# Editing a nanobody against a Deinococcus NTF2 family protein

The surface this nanobody covered ran from the edge of a strand and its neighboring loop, across two helical patches, to a proline-rich stretch near the target's C-terminus. The target was a nuclear transport factor 2 (NTF2) family protein from Deinococcus, or possibly one domain of it. All structures and outcomes here came from computation on the modelled interface, and none from experiment.

Target sequence: MDPRETLELYYQYANSGQWMKWCDLFADDMVMDEQLAGHIEGGATLREMMQGGLGGYTEFQNQPRTLFVSGNEGAVVSHITGKTHLGEEIQCGVMNYFRFNDEGKIVYLANFHDSVPFKPLFDPNNKPAQSPAE

Starting nanobody: QVQLVESGGGLVQPGRSLRLSCAASGYTFRDAYVAWYRQAPGKQRELVASIDSDGSTDYADSVKGRFTISRDNGKNTVYLQMNSLKPEDTAVYYCNVIFFFYWGQGTQVTVSS

This is the structural model for those sequences.
Amino acid sequence: MDPRETLELYYQYANSGQWMKWCDLFADDMVMDEQLAGHIEGGATLREMMQGGLGGYTEFQNQPRTLFVSGNEGAVVSHITGKTHLGEEIQCGVMNYFRFNDEGKIVYLANFHDSVPFKPLFDPNNKPAQSPAE
Amino acid sequence: QVQLVESGGGLVQPGRSLRLSCAASGYTFRDAYVAWYRQAPGKQRELVASIDSDGSTDYADSVKGRFTISRDNGKNTVYLQMNSLKPEDTAVYYCNVIFFFYWGQGTQVTVSS
């Protein structure tokens, strides 16, 4: 699979909530420097983290605006929109950097954005619809 | 399994200090956006402090100047230094990150004479 196709599926799966298919786009030895979640190593860890999806949101979209691919590297300028369980809206521009292996899988991802717009996700009353305490 | 574990609570007299720890297991916690919360009996859980990936911090008004959140990436741990403790600080304290919407057991802090 070429890197451009991988990036197109990345946003397609994210925007349709298919998080396990989204995880399949990453190599087993992947590394991610996620602006909010921090440093993540390994596809197995990523899958464990994503099994509940993005539980802080009732609505989530990450819309690619501009996409560049050069060799085994890619960059996407995207725009996140979302809504918390409390109805608070989130909007933020995001810069994403990607590296790919020879199979077109993501071996490295870093994203960069302002963290302030995402503070509503940290509201203690912003609970997912399902809670393990229940 | 990926978990966040709180520790360092205890029973202390007013005016004393405690340092709480939030340690990640199952992944590298480095540079995550981390928040501390507390819940007193019969009250709603409230946000106490947060630390961003770049080290920027924010605090609830009730704890500003007394509490300090910090990160040690070498130990995969986030701390809450709580100075000048008051009876009103009595609560179970929890840490959390953006993608965990589950609460752990927390760590009890009791401030009483």

Numbering is sequential along each chain and follows no antibody scheme. A script chose the edits, and each candidate was built on and compared with the incumbent, the best design up to that point.

## Ala32 to Pro

With Ala32 changed to Pro, the binder was predicted to hold the target far less firmly. In CDR1, Ala32 had rested against the target's Ala37, while the proline variant could not be placed reliably. Proline restricts the backbone and lacks an amide hydrogen, so it may have disturbed the neighboring binder Tyr33, whose backbone hydrogen-bonded to the target's Leu36. The starting design stayed.

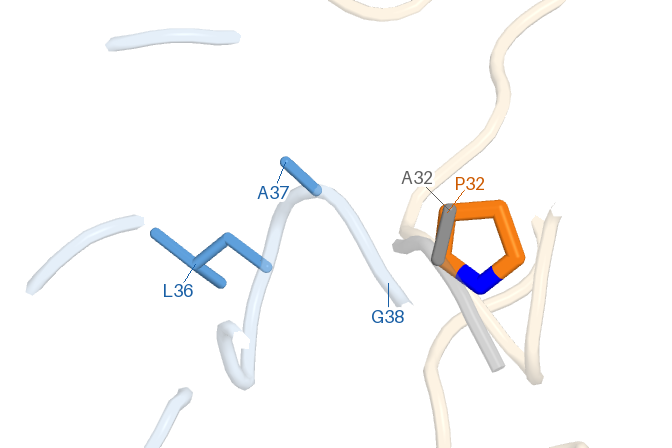
Ala32 to Pro beside target Leu36, Ala37 and Gly38, with the old side chain gray, the new one orange and target residues blue. Each close-up shows one of several predicted models, with close polar atoms joined by dashes; a bond that most other predictions lack is treated as absent in the text.

## Tyr33 to Arg

The predicted binding verdict on Tyr33 to Arg was much worse. Besides making its backbone bond, Tyr33 had lain against the target's Leu36, Ser115 and Phe122. Arginine gave no trustworthy complex. A flexible cation was probably a poor substitute for a ring on this largely hydrophobic patch, particularly with the target's Lys119 nearby. The edit was dropped.

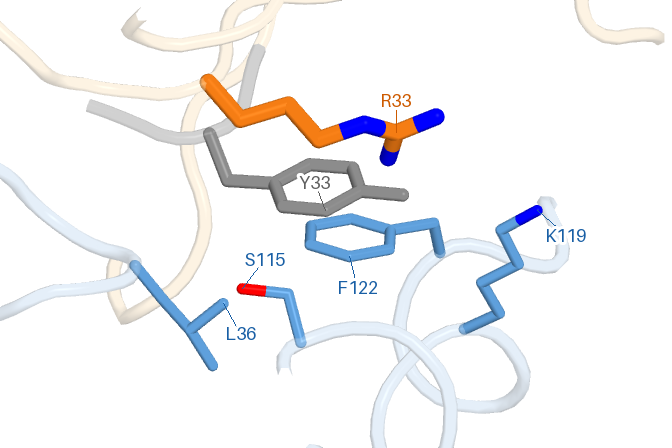
Tyr33 to Arg with target Leu36, Ser115, Lys119 and Phe122.

## Arg30 to Lys, Ala32 to Ser and Tyr33 to Phe

The calculation placed Arg30 to Lys, Ala32 to Ser and Tyr33 to Phe, taken together, below the incumbent. In CDR1, Lys30 kept the backbone pairing and contact with the target's His39 but lost arginine's additional hydrogen bond to it. Ser32 traded simple contact with target Ala37 for a hydrogen bond to its backbone. Phe33, lacking the hydroxyl, retained target Leu36 and Phe122 but no longer reached Ser115. The losses may have outweighed the new bond, though no edit could be blamed individually. None was kept.

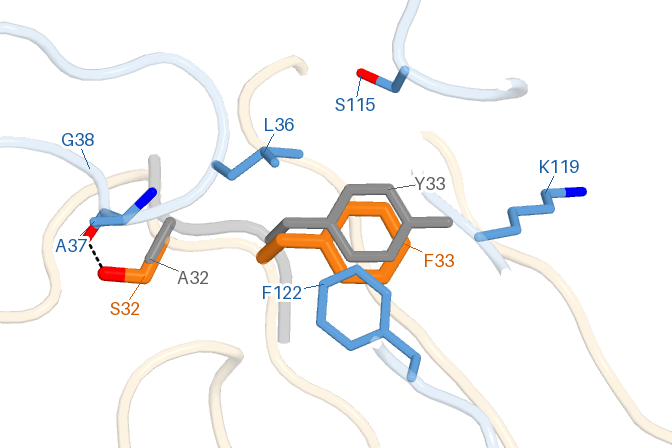
Tyr33 to Phe and Ala32 to Ser near target Leu36, Ala37, Ser115 and Phe122.

## Arg30 to Lys, Ala32 to Ser and Asp52 to Arg

In the variant combining Arg30 to Lys, Ala32 to Ser and Asp52 to Arg, predicted recognition of the target was far poorer. Asp52, in CDR2, had only grazed the target's Ser115, and this candidate had no dependable binding geometry. The two CDR1 edits had still allowed a complex in the previous candidate, which cast suspicion on the bulky charge reversal at 52, although it was never tested alone. The incumbent stood.

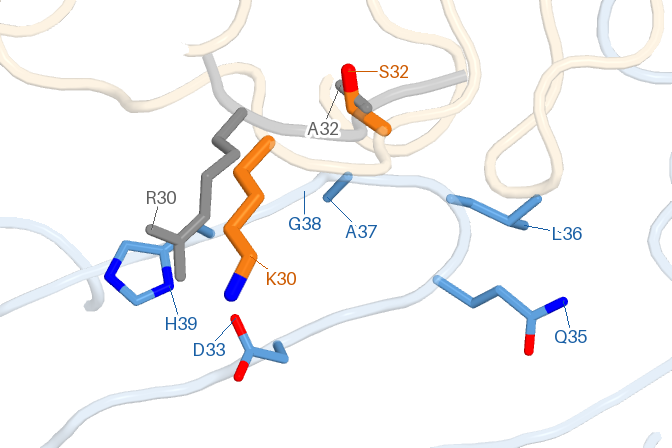
Arg30 to Lys and Ala32 to Ser along target Asp33, Ala37, Gly38 and His39.

## Arg30 to His, Ala35 to Lys and Asp58 to Leu

Were the binder to carry Arg30 to His, Ala35 to Lys and Asp58 to Leu, its affinity was expected to fall steeply. Arg30 had bonded to the target's His39, Ala35 in CDR1 had touched its Phe122, and Asp58 in CDR2 had formed a salt bridge with its Lys119. No credible complex emerged. Leucine could not replace the salt bridge, and lysine would have put a charge against an aromatic surface. Either might have been costly, and all three edits were discarded.

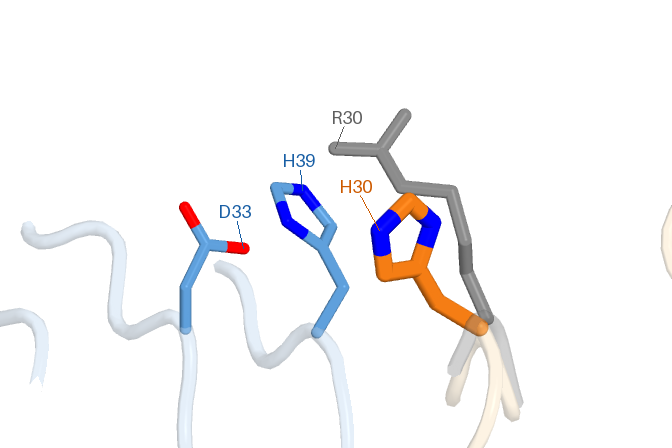
Arg30 to His beside target Asp33 and His39.

## Ser53 to Lys and Phe101 to Met

Ser53 to Lys with Phe101 to Met seemed to help predicted binding. In CDR2, Ser53 had hydrogen-bonded to the target's Gln35, whereas Lys53 lay against it. In CDR3, Met101 preserved phenylalanine's contacts with target Gly55, Gly56 and Pro128 and added Lys127. Elsewhere, binder Trp103 gained a backbone hydrogen bond to target Ser131, while binder Ala32 left target Ala37.

Flexible methionine may have fitted better between the glycine loop and the C-terminal stretch, but the credit belonged to the pair. This candidate became the incumbent.

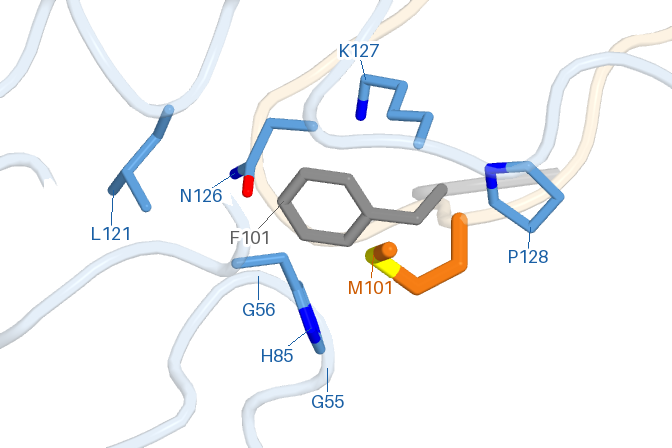
Phe101 to Met among target Gly55, Gly56, Lys127 and Pro128.

## Arg30 to Tyr

With Arg30 changed to Tyr, the modelled binder held the target less firmly. Tyrosine maintained the backbone pairing and contact with the target's His39 but, like lysine earlier, lacked the extra hydrogen bond. Farther away, binder Met101 lost target Gly56 and Lys127, while binder Phe99 picked up target Leu54. Both the missing bond and the shift in CDR3 could have contributed. Arg30 stayed.

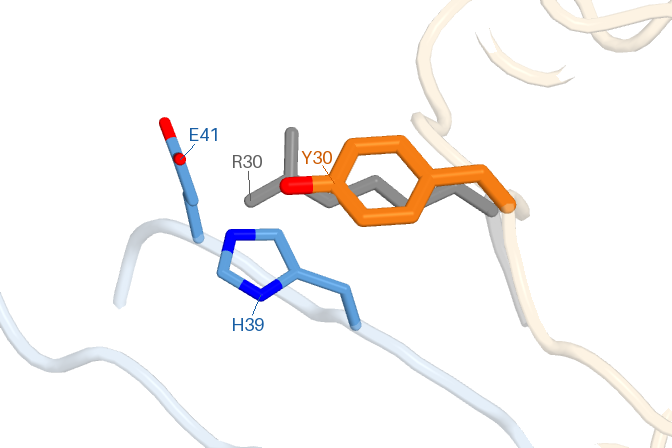
Arg30 to Tyr next to target His39 and Glu41.

## Gly26 to Tyr

The predicted verdict on Gly26 to Tyr was essentially steady binding. Gly26, at the start of CDR1, had only brushed the target's helical Thr45, and tyrosine found no lasting partner. The ring probably lay outside the interface, where its bulk mattered little. The incumbent was retained.

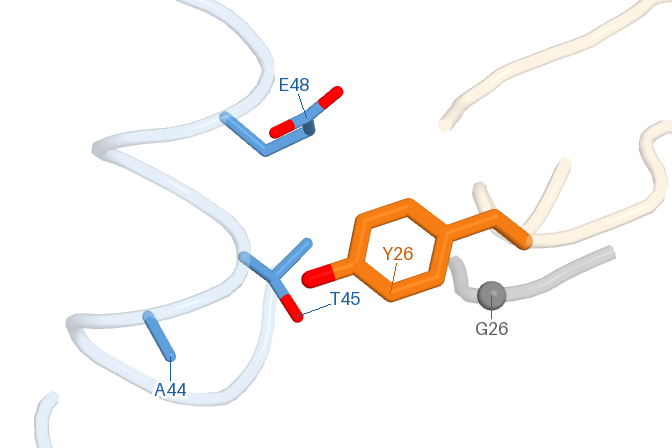
Gly26 to Tyr near target Ala44, Thr45 and Glu48.

## Phe100 to Leu

The calculation put Phe100 to Leu above the incumbent. Both versions of this CDR3 residue hydrogen-bonded through their backbone to the target's Lys127, and the only other change was that binder Ala35 lost its contact with target Phe122. The contacts did not explain the gain, though a smaller side chain might have let the loop settle more comfortably. Leu100 joined Lys53 and Met101 in the new incumbent.

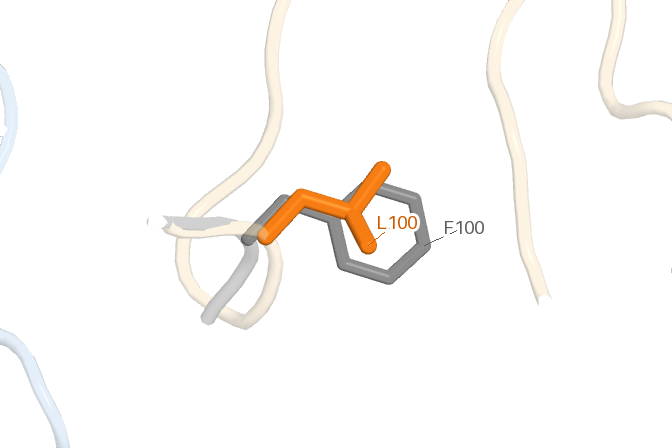
Phe100 to Leu, with no target residue close enough to be drawn.

## Tyr27 to Gly and Tyr33 to Asn

In the variant with Tyr27 to Gly and Tyr33 to Asn, predicted recognition was much poorer. Tyr27, in CDR1, only skimmed the target's Thr45 in the incumbent, whereas Tyr33 covered its Leu36, Ser115 and Phe122. The model could not settle on a complex. As with arginine at 33, losing the ring was a plausible cause, although glycine at 27 could also have loosened the loop. Both edits were rejected.

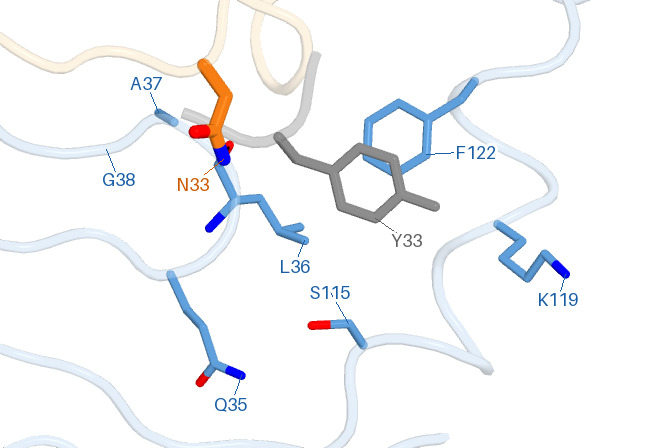
Tyr33 to Asn facing target Leu36, Ser115 and Phe122.

## Phe99 to Val

Were the binder to carry Phe99 to Val, its affinity was predicted to drop sharply. From CDR3, Phe99 had spanned the target's loop residue Ala37 and helical Met49, but valine reached only Ala37. Binder Met101 also lost target Lys127 and Pro128, and framework Arg45 lost its hydrogen bond to the backbone of target Ala129. The ring thus appeared both to fill a hydrophobic space and to position the binder against the C-terminal stretch. Phe99 stayed.

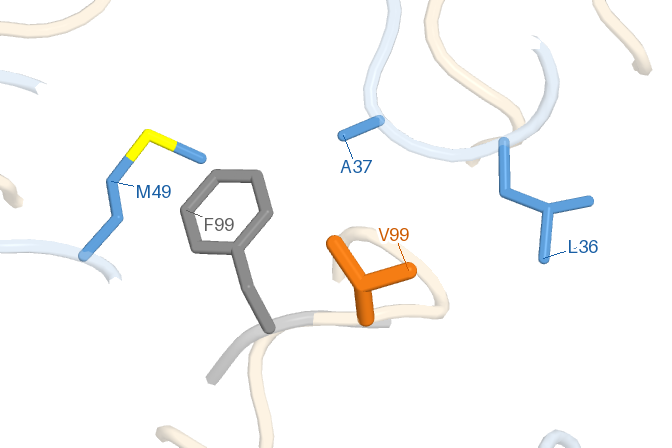
Phe99 to Val with target Leu36, Ala37 and Met49.

## Thr28 to Val, Ala35 to Leu and Val97 to Ser

Together, Thr28 to Val, Ala35 to Leu and Val97 to Ser seemed to hurt predicted binding. In CDR1, Thr28 had grazed the target's His39, and valine only grazed His39 and Glu41. In CDR3, Ser97 kept valine's backbone bond to target Lys127. Leu35 made fuller contact with target Phe122 than alanine had, but the binder's framework Tyr37 stopped resting against that ring. Leucine may simply have crowded out a useful partner, though its effect was not isolated. The incumbent remained.

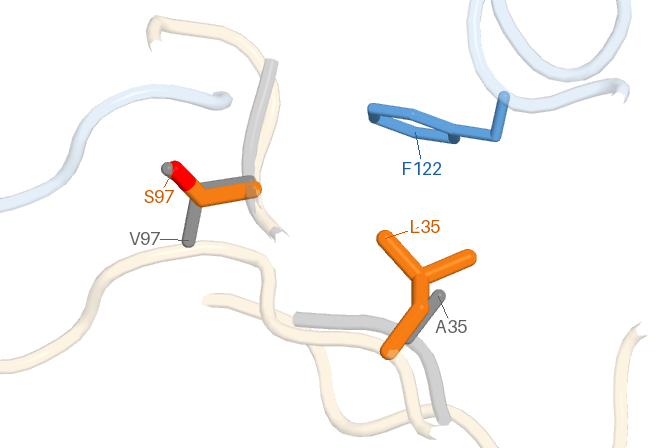
Val97 to Ser and Ala35 to Leu, shown with target Phe122.

## Tyr33 to Gln, Asp58 to Asn and Met101 to Val

With Tyr33 to Gln, Asp58 to Asn and Met101 to Val, the binder was predicted to hold the target far more weakly. No reliable arrangement was found. The edits removed the ring over target Leu36 and Phe122, neutralized the partner of target Lys119, and shortened the side chain that had reached target Gly55 and Gly56. Any of these might have mattered, and none was carried forward.

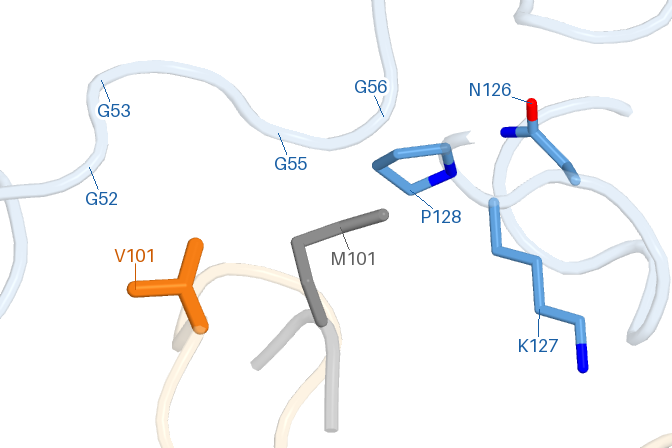
Met101 to Val near target Gly55, Gly56, Lys127 and Pro128.

## Asp52 to Tyr and Met101 to Val

The predicted verdict on Asp52 to Tyr with Met101 to Val was worse binding. Tyr52 leaned on the target's Ser115, which aspartate had hardly reached, but binder Tyr33 lost that same contact. Val101 gave up target Gly55, Gly56 and Pro128 and only brushed Lys127. Binder Ala32 regained target Ala37, while binder Tyr37 lost its packing against target Phe122 and binder Arg45 its bond to target Ala129. Valine looked too short and tyrosine may have competed with Tyr33, but their shares were unresolved. Neither was kept.

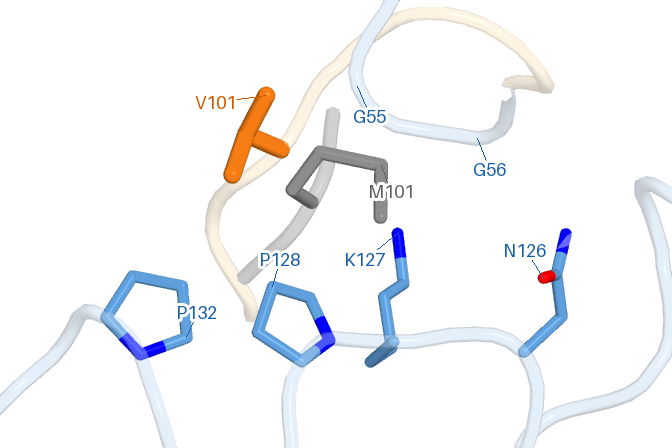
Met101 to Val with target Gly55, Gly56, Lys127, Pro128 and Pro132.

## Tyr27 to Phe, Phe29 to Leu and Ile98 to Val

The calculation ranked Tyr27 to Phe, Phe29 to Leu and Ile98 to Val, in combination, above the incumbent. In CDR1, position 27 still only skimmed the target's Thr45, and position 29 had no consistent target contact before or after. In CDR3, Val98 retained isoleucine's contacts with target Leu36, Ala37, Leu121 and Phe122. The visible gain was binder Thr28 settling against target His39. These conservative trims may have adjusted how the loops sat, but none could be credited alone. All three were kept.

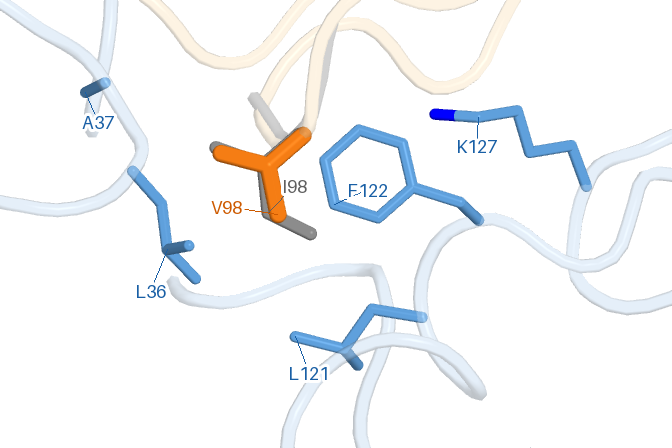
Ile98 to Val among target Leu36, Ala37, Leu121 and Phe122.

## The resulting design

That candidate was the best overall, with a confidently modelled interface and far better predicted binding than the start. It carried Tyr27 to Phe, Phe29 to Leu, Ser53 to Lys, Ile98 to Val, Phe100 to Leu and Phe101 to Met.

Final nanobody: QVQLVESGGGLVQPGRSLRLSCAASGFTLRDAYVAWYRQAPGKQRELVASIDKDGSTDYADSVKGRFTISRDNGKNTVYLQMNSLKPEDTAVYYCNVVFLMYWGQGTQVTVSS

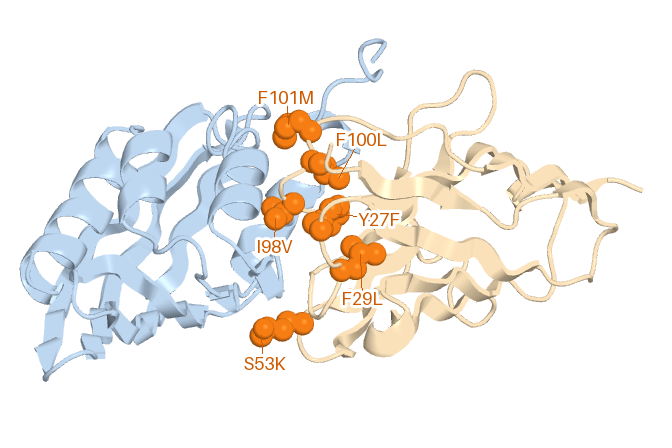
The whole final complex, with the target pale blue, the binder pale orange and side chains that differ from the start as orange spheres.

## What this target wanted from a binder

The predictions favored hydrophobic coverage of the target's Leu36, Ala37, Met49, Leu121 and Phe122. On the binder, that meant tyrosine at 33, a large ring at 99 and a branched aliphatic residue at 98, with framework Tyr37 left room to meet target Phe122.

Around that center, they favored binder Arg30 against target His39 and retained an acid at 58 opposite target Lys119, although that salt bridge was never tested alone. Along the target's C-terminal stretch, binder residues 97 and 100 bonded to Lys127 through their backbones, supported by framework Arg45 and Trp103. Leucine was preferred over phenylalanine at 100, and the best designs had a long, flexible hydrophobic side chain at 101 reaching the target's glycine loop.

The clearest things to avoid in the binder were proline at 32, arginine at 33, valine at 99 and tyrosine at 30, each predicted to hurt on its own. Polar amides at 33, bulk at 35 or 52, and valine at 101 were also suspect, but only on the evidence of combined edits.